Engineer: The target is a type II toxin-antitoxin system HicA family toxin from Akkermansia.

Target sequence: MRIRNLIAQLEDAGFVLVRTRGDHRIYEYRDATDHHLIAGVTIAGHDPDNAPPYLIREVRDAIEAAGGTWED

Starting binder: GASWRLAEDGLVERVEVAEGVLFLRVDLESPDGERVLIVEVRVTRNDRGELVFDLSAVLSRKPDRSAWIAVPLTDEQRAELGRLALEAIAAQ

A model of the two together, with the target as the first chain:
Amino acid sequence: MRIRNLIAQLEDAGFVLVRTRGDHRIYEYRDATDHHLIAGVTIAGHDPDNAPPYLIREVRDAIEAAGGTWED
Amino acid sequence: GASWRLAEDGLVERVEVAEGVLFLRVDLESPDGERVLIVEVRVTRNDRGELVFDLSAVLSRKPDRSAWIAVPLTDEQRAELGRLALEAIAAQ
Repeated sequence: MRIRNLIAQLEDAGFVLVRTRGDHRIYEYRDATDHHLIAGVTIAGHDPDNAPPYLIREVRDAIEAAGGTWED
Repeated sequence: GASWRLAEDGLVERVEVAEGVLFLRVDLESPDGERVLIVEVRVTRNDRGELVFDLSAVLSRKPDRSAWIAVPLTDEQRAELGRLALEAIAAQ
């Protein structure tokens, strides 16, 4: 799975890119009503790179914590 | 006893999510160094124009992980973390 596919899943779940620092992109999910922070994830690397397994697992965990659906 | 402390660089970060929706973010580190807490405090003004600070969120991760997720906390734990976050904010 490539980094671009992980990002697509984050965006489909409602995560928003809030900051970029070098090759680190920080995505956050907030409550739609009061905006409190629910989950976040830092994505290292570039869109064409293969995502390492630990990152795939952590993105899945963050999407599920946000109440989203992970697509295998 | 052992308590949470401000993370190494002591940053308090201002986060404006939308018009009029302002948070302050503080990173705290567990005494054993195994957990990092990302603490957000909502900032509002009351009818007298005074700033009011309310604990909004506490998320946790291990230092070597990329994701942070909300942590279930007791009322006592939330009160203590709120005090620590406000102390760090006041020190800025």

Analyst: All structures and binding effects here are computed predictions, not laboratory measurements.

Engineer: Is predicted binding worse or better with Ala57→Ile/Trp68→Val/Ile69→Val?

Analyst: Far worse, with no reliable pose. In the starting binder's strands, Ala57 meets target Leu37, Trp68 covers target Ile26, Gly40 and Val41, and Ile69 rests against the target's helix. Shrinking the latter two may remove needed surface.

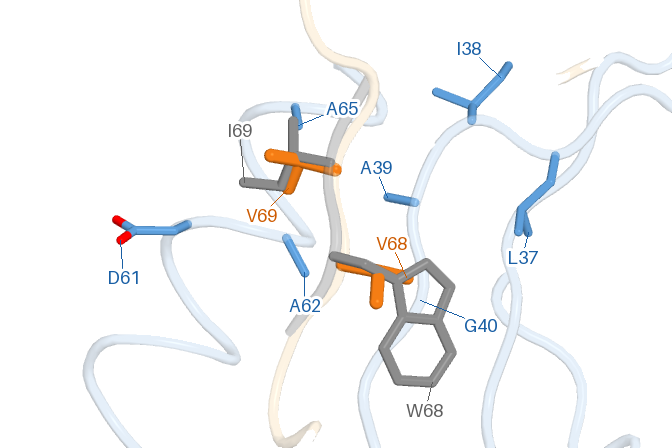
Trp68→Val and Ile69→Val near target Gly40 and Asp61, with old side chains gray, new ones orange and target residues blue. Here and below, any dashes link polar atoms that lie close in one sampled model; a bond that most other predictions lack is treated as absent in the text.

Engineer: Which way should Phe23→Ile/Arg65→Lys/Ser66→Pro shift affinity?

Analyst: Downward, in the model. The binder's second strand loses Phe23's contacts with target Arg30 and His35. In the binder's loop, Pro66 reaches target Tyr54 and Leu55, but Lys65 fails to keep the salt bridge to target Glu58.

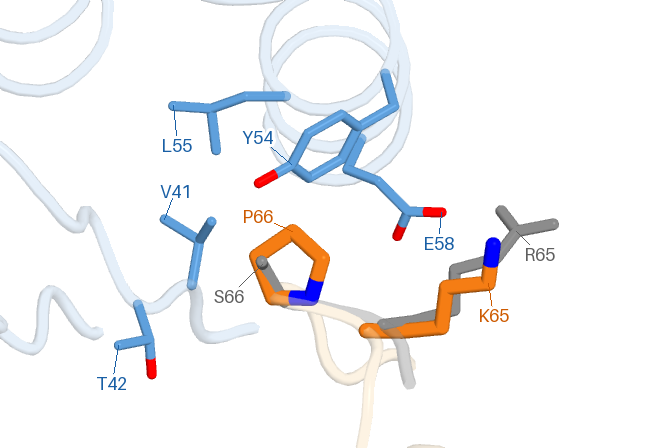
Ser66→Pro and Arg65→Lys near target Tyr54, Leu55 and Glu58.

Engineer: Would Glu13→Gln/Glu40→Ser/Ser66→Thr strengthen the grip?

Analyst: No, it is predicted to weaken. Binder Thr66 adds hydrogen bonds, but neutralizing strand residues Glu13 and Glu40 removes salt bridges to target Arg19 and Arg30, which probably costs more.

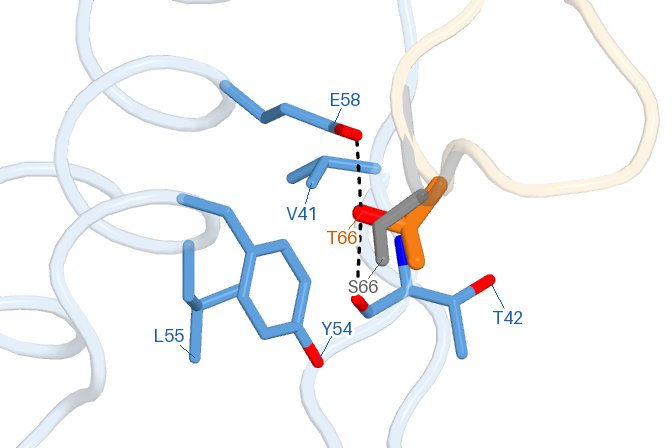
Ser66→Thr beside target Thr42 and Glu58.

Engineer: Is the Val17→Thr/Arg25→Glu/Ala67→Pro variant expected to bind worse?

Analyst: Yes, far worse, without a dependable pose. Binder Val17 had touched target Arg30 and His35, and Arg25 had paired with target Glu28. Proline also lacks the backbone NH with which binder Ala67 could bond to target Glu58.

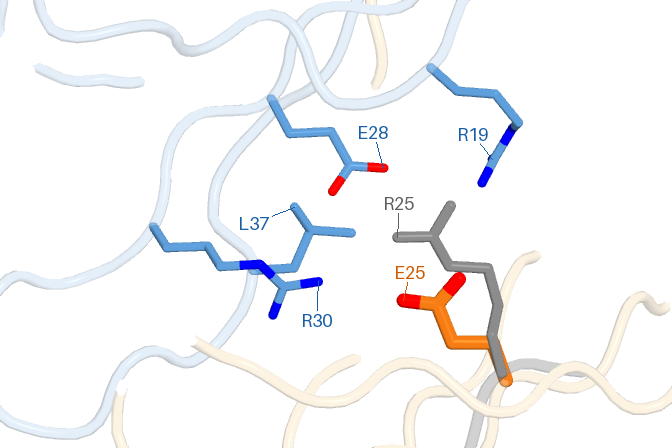
Arg25→Glu, overlaid on the earlier pose, near target Arg19, Glu28 and Arg30.

Engineer: Does Ala57→Phe/Ser66→Phe/Ala70→Val make modelled binding worse or better?

Analyst: Far worse; no convincing complex forms. These small binder residues sat against target Leu37, Thr42 and Ile38 respectively, the latter two through backbone hydrogen bonds. Added bulk may keep the strands apart.

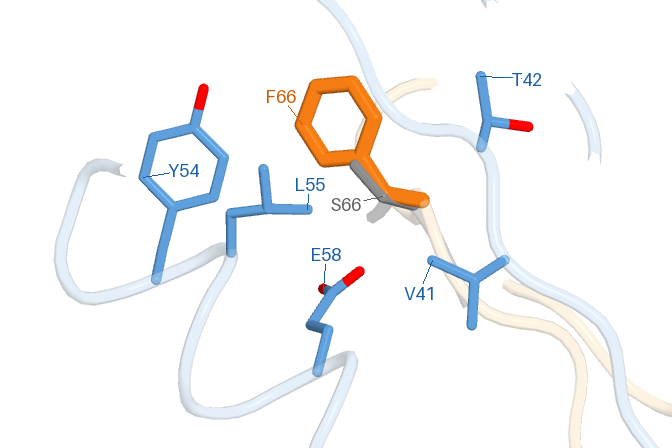
Ser66→Phe near target Thr42, Tyr54 and Glu58.

Engineer: Predict where affinity goes with Ser56→Gly/Trp68→Tyr/Val71→Ile.

Analyst: Sharply upward, the model says, making this the best design so far. Binder Tyr68 keeps the backbone bond to target Gly40 and trades contact with Ile26 and Val41 for Leu37 and a hydrogen bond to Glu28. Its hydroxyl plausibly helps, since binder Gly56 only grazes the target and Ile71 makes no lasting contact, but no edit is isolated.

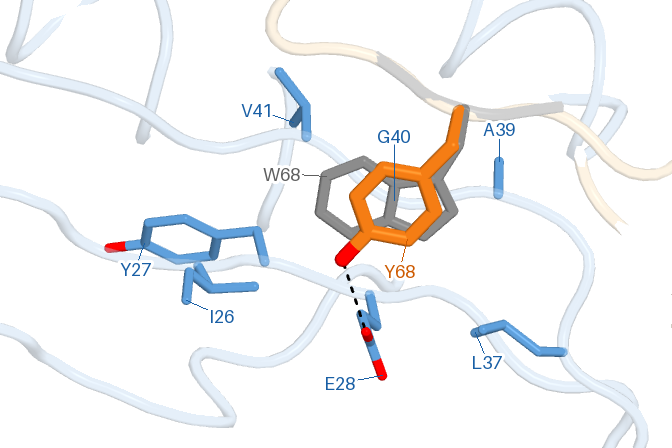
Trp68→Tyr near target Ile26, Glu28 and Gly40.

Engineer: Would Val15→Ile/Arg65→Ala tighten the hold?

Analyst: Yes, binding is predicted to improve, and both edits carry forward. The contacts don't explain why: Ile15, on the binder's first strand, merely brushes target Arg19 and Arg30, while binder Ala65 gives up the salt bridge to target Glu58.

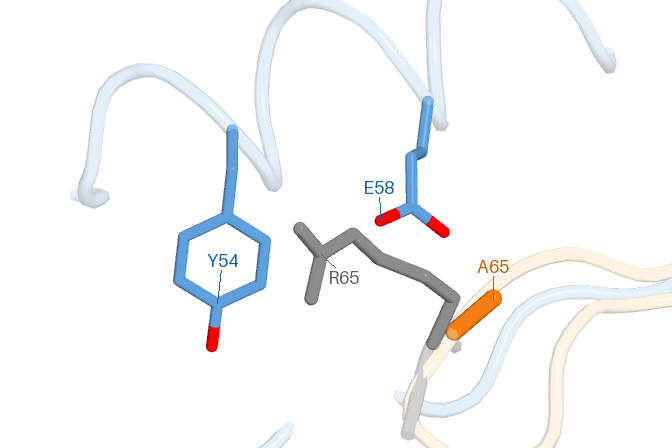
Arg65→Ala near target Tyr54 and Glu58.

Engineer: Is Val17→Tyr/Glu40→Asp/Ser66→Leu predicted to bind worse?

Analyst: Yes, worse. Binder Tyr17 still meets target Arg30, and Leu66 gains target Tyr54. Binder Asp40 keeps the salt bridge to Arg30 but loses target Leu37, so length may matter there alongside charge.

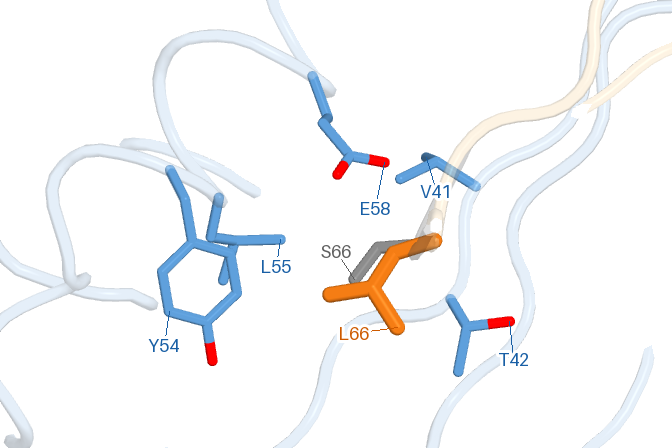
Ser66→Leu near target Thr42, Tyr54 and Glu58.

Engineer: Worse or better with Arg25→Asn/Tyr68→Trp/Ile69→Val?

Analyst: Far worse, by prediction. Binder Asn25 and Trp68 both lose their links to target Glu28, and the shorter Val69 no longer reaches target Asp61. Leaving that glutamate without these partners is a likely cost.

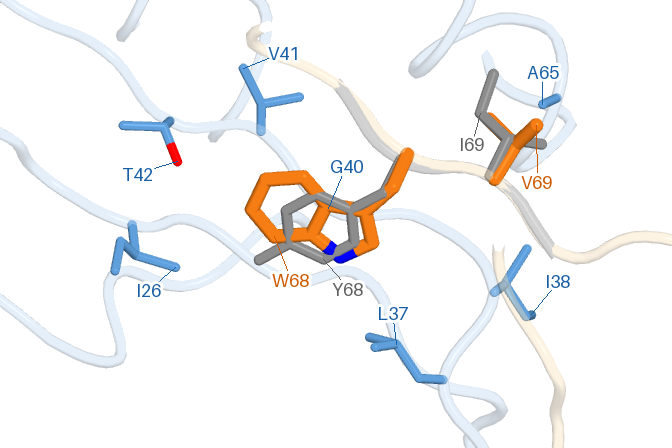
Tyr68→Trp and Ile69→Val near target Ile26, Gly40 and Ala65.

Engineer: In which direction does Arg25→Glu/Ala57→Ser/Leu59→Val move affinity?

Analyst: It likely drops. Binder Glu25 forms salt bridges with target Arg19 and Arg30, but now faces the like charge of Glu28. On the binder's fourth strand, Ser57 bonds to target Leu37's backbone, while Val59 loses target Ala39.

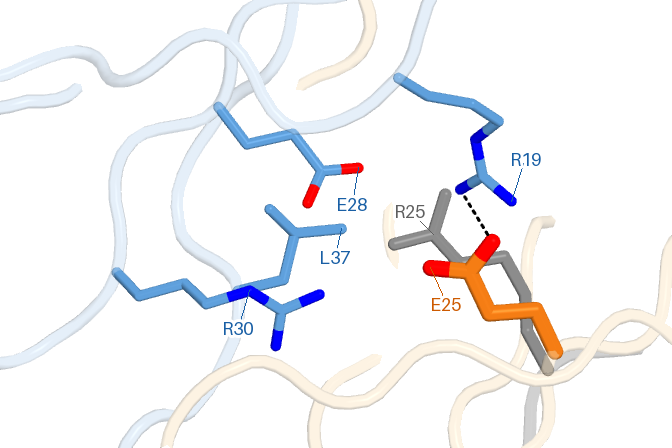
Arg25→Glu among target Arg19, Glu28 and Arg30.

Engineer: Would Ala57→Ser/Ala70→Lys/Leu81→Tyr strengthen binding?

Analyst: Yes, in the prediction, so this becomes the best design so far. Binder Ser57 stays against target Leu37 and adds a hydrogen bond to its backbone, a plausible gain. Lys70 preserves the contacts with target Ile38, and Tyr81, in the binder's helix, has no steady partner on the target. Serine also appeared in the previous loss, so its credit is uncertain.

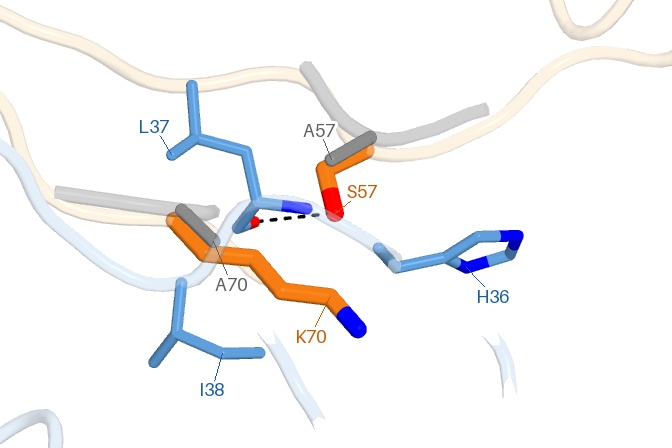
Ala70→Lys and Ala57→Ser beside target His36, Leu37 and Ile38.

Engineer: Should the Val17→Trp/Leu59→Glu/Tyr68→Asn variant bind worse?

Analyst: Yes, far worse in the model, which finds no trustworthy pose. Binder Glu59 puts charge where leucine met nonpolar target Leu37 and Ala39, and Asn68 removes the ring over target Gly40. Either could be responsible, as could the bulky Trp17.

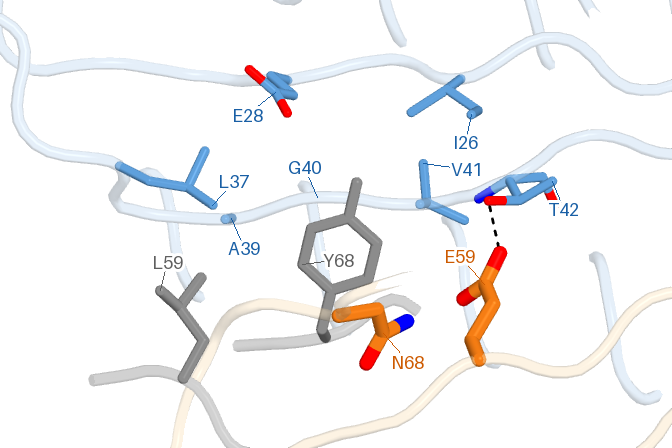
Tyr68→Asn and Leu59→Glu near target Glu28, Leu37 and Gly40.

Engineer: Is computed binding worse or better with Gly56→Asn/Tyr68→Trp/Leu86→Glu?

Analyst: Worse. Binder Asn56 gains a hydrogen bond to target His35's backbone, and Glu86, in the binder's helix, stays off the interface. Trp68 again forfeits the bond to target Glu28, supporting the case for tyrosine.

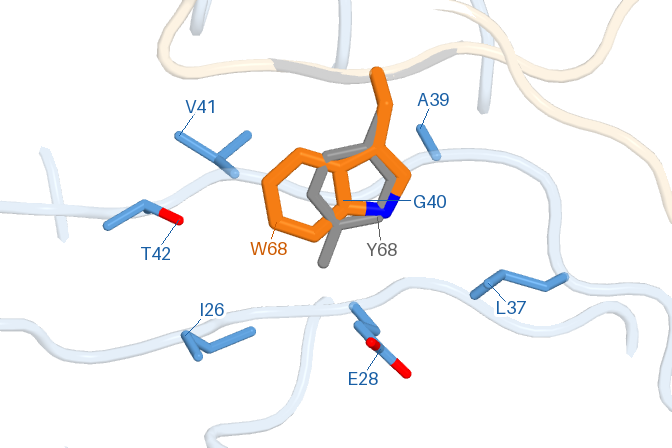
Tyr68→Trp near target Ile26, Glu28 and Val41.

Engineer: What is the forecast for affinity with Phe23→Ser/Leu59→Trp?

Analyst: A steep predicted fall, with a shifted pose. Binder Ser23 abandons target His35 and His36, while Trp59 exchanges target Ala39 for Ile38. Binder Ser57 also loses its hydrogen bond, perhaps because the large ring displaces the strand.

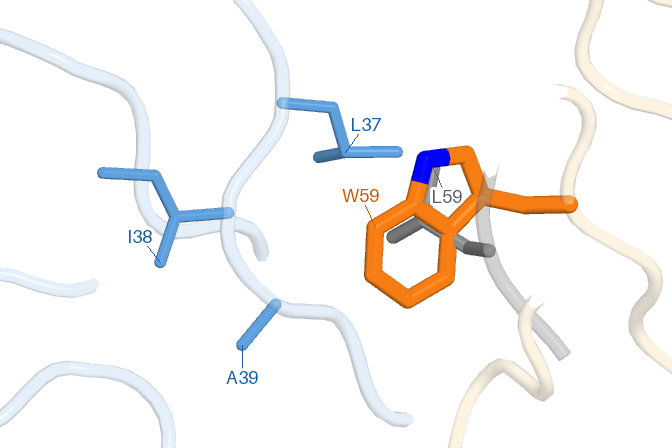
Leu59→Trp against target Leu37, Ile38 and Ala39.

Engineer: Would Arg42→Phe/Leu59→Ile/Lys70→Glu firm up the grip?

Analyst: No, the modelled grip is much weaker. Phe42, on the binder's third strand, gains contact with target Asp34, and Glu70 bonds to target His36. But binder Ile59 loses target Ala39, as valine and tryptophan did, suggesting that leucine's shape matters.

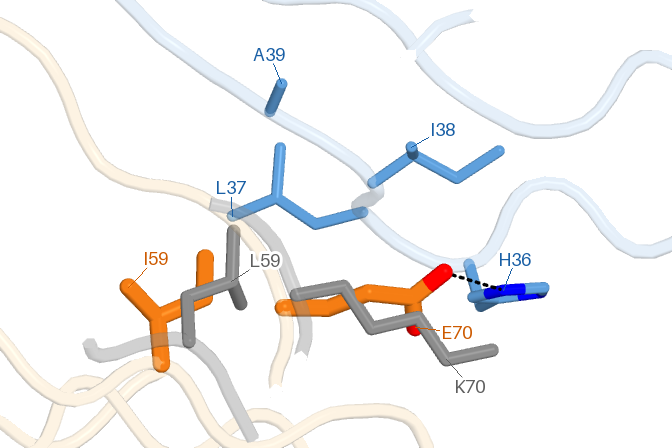
Lys70→Glu and Leu59→Ile near target His36, Leu37 and Ala39.

Engineer: Is Phe23→Leu/Ala67→Gln expected to bind worse?

Analyst: Yes, far worse. Binder Leu23 only skims target Arg30 and His35, where a flat aromatic ring seems to fit better. Binder Gln67 still touches target Glu58 but loses the backbone hydrogen bond.

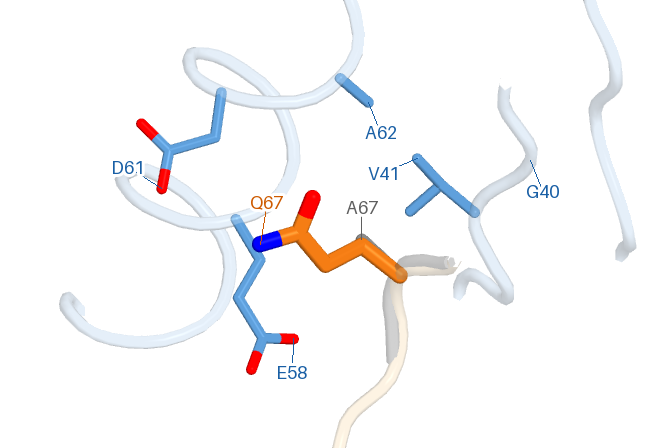
Ala67→Gln near target Val41 and Glu58.

Engineer: Which design is best overall?

Analyst: The one combining Ser56→Gly/Trp68→Tyr/Val71→Ile, Val15→Ile/Arg65→Ala and Ala57→Ser/Ala70→Lys/Leu81→Tyr. It is predicted to bind far better than the start, with a confidently modelled interface.

Its sequence: GASWRLAEDGLVERIEVAEGVLFLRVDLESPDGERVLIVEVRVTRNDRGELVFDLGSVLSRKPDASAYIKIPLTDEQRAEYGRLALEAIAAQ

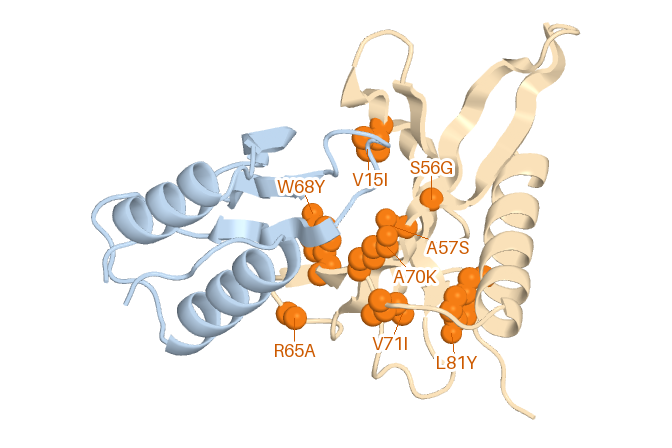
The final complex, with the target pale blue, the binder pale orange and side chains that differ from the start as orange spheres.

Engineer: What does this target want from a binder?

Analyst: The predictions favor an edge strand, with binder residues 66, 68 and 70 bonding backbone to backbone with target Thr42, Gly40 and Ile38. Along it, they favor small Ser66 and Ala67 by target Glu58, Tyr68 reaching target Glu28, and Ile69 against the target's helix.

Across the binder's sheet, they favor Leu59 on target Leu37 and Ala39, a small residue such as serine at 57, and aromatic Phe23 against target His35 and His36. Binder Arg25 and Glu40 complement target Glu28 and Arg30.

They disfavor bulk at binder positions 57 and 66, replacing Phe23 or Leu59, and losing the partners of target Glu28. Because edits came in groups, each preference is an inference, and extra contacts alone often fail to raise predicted affinity.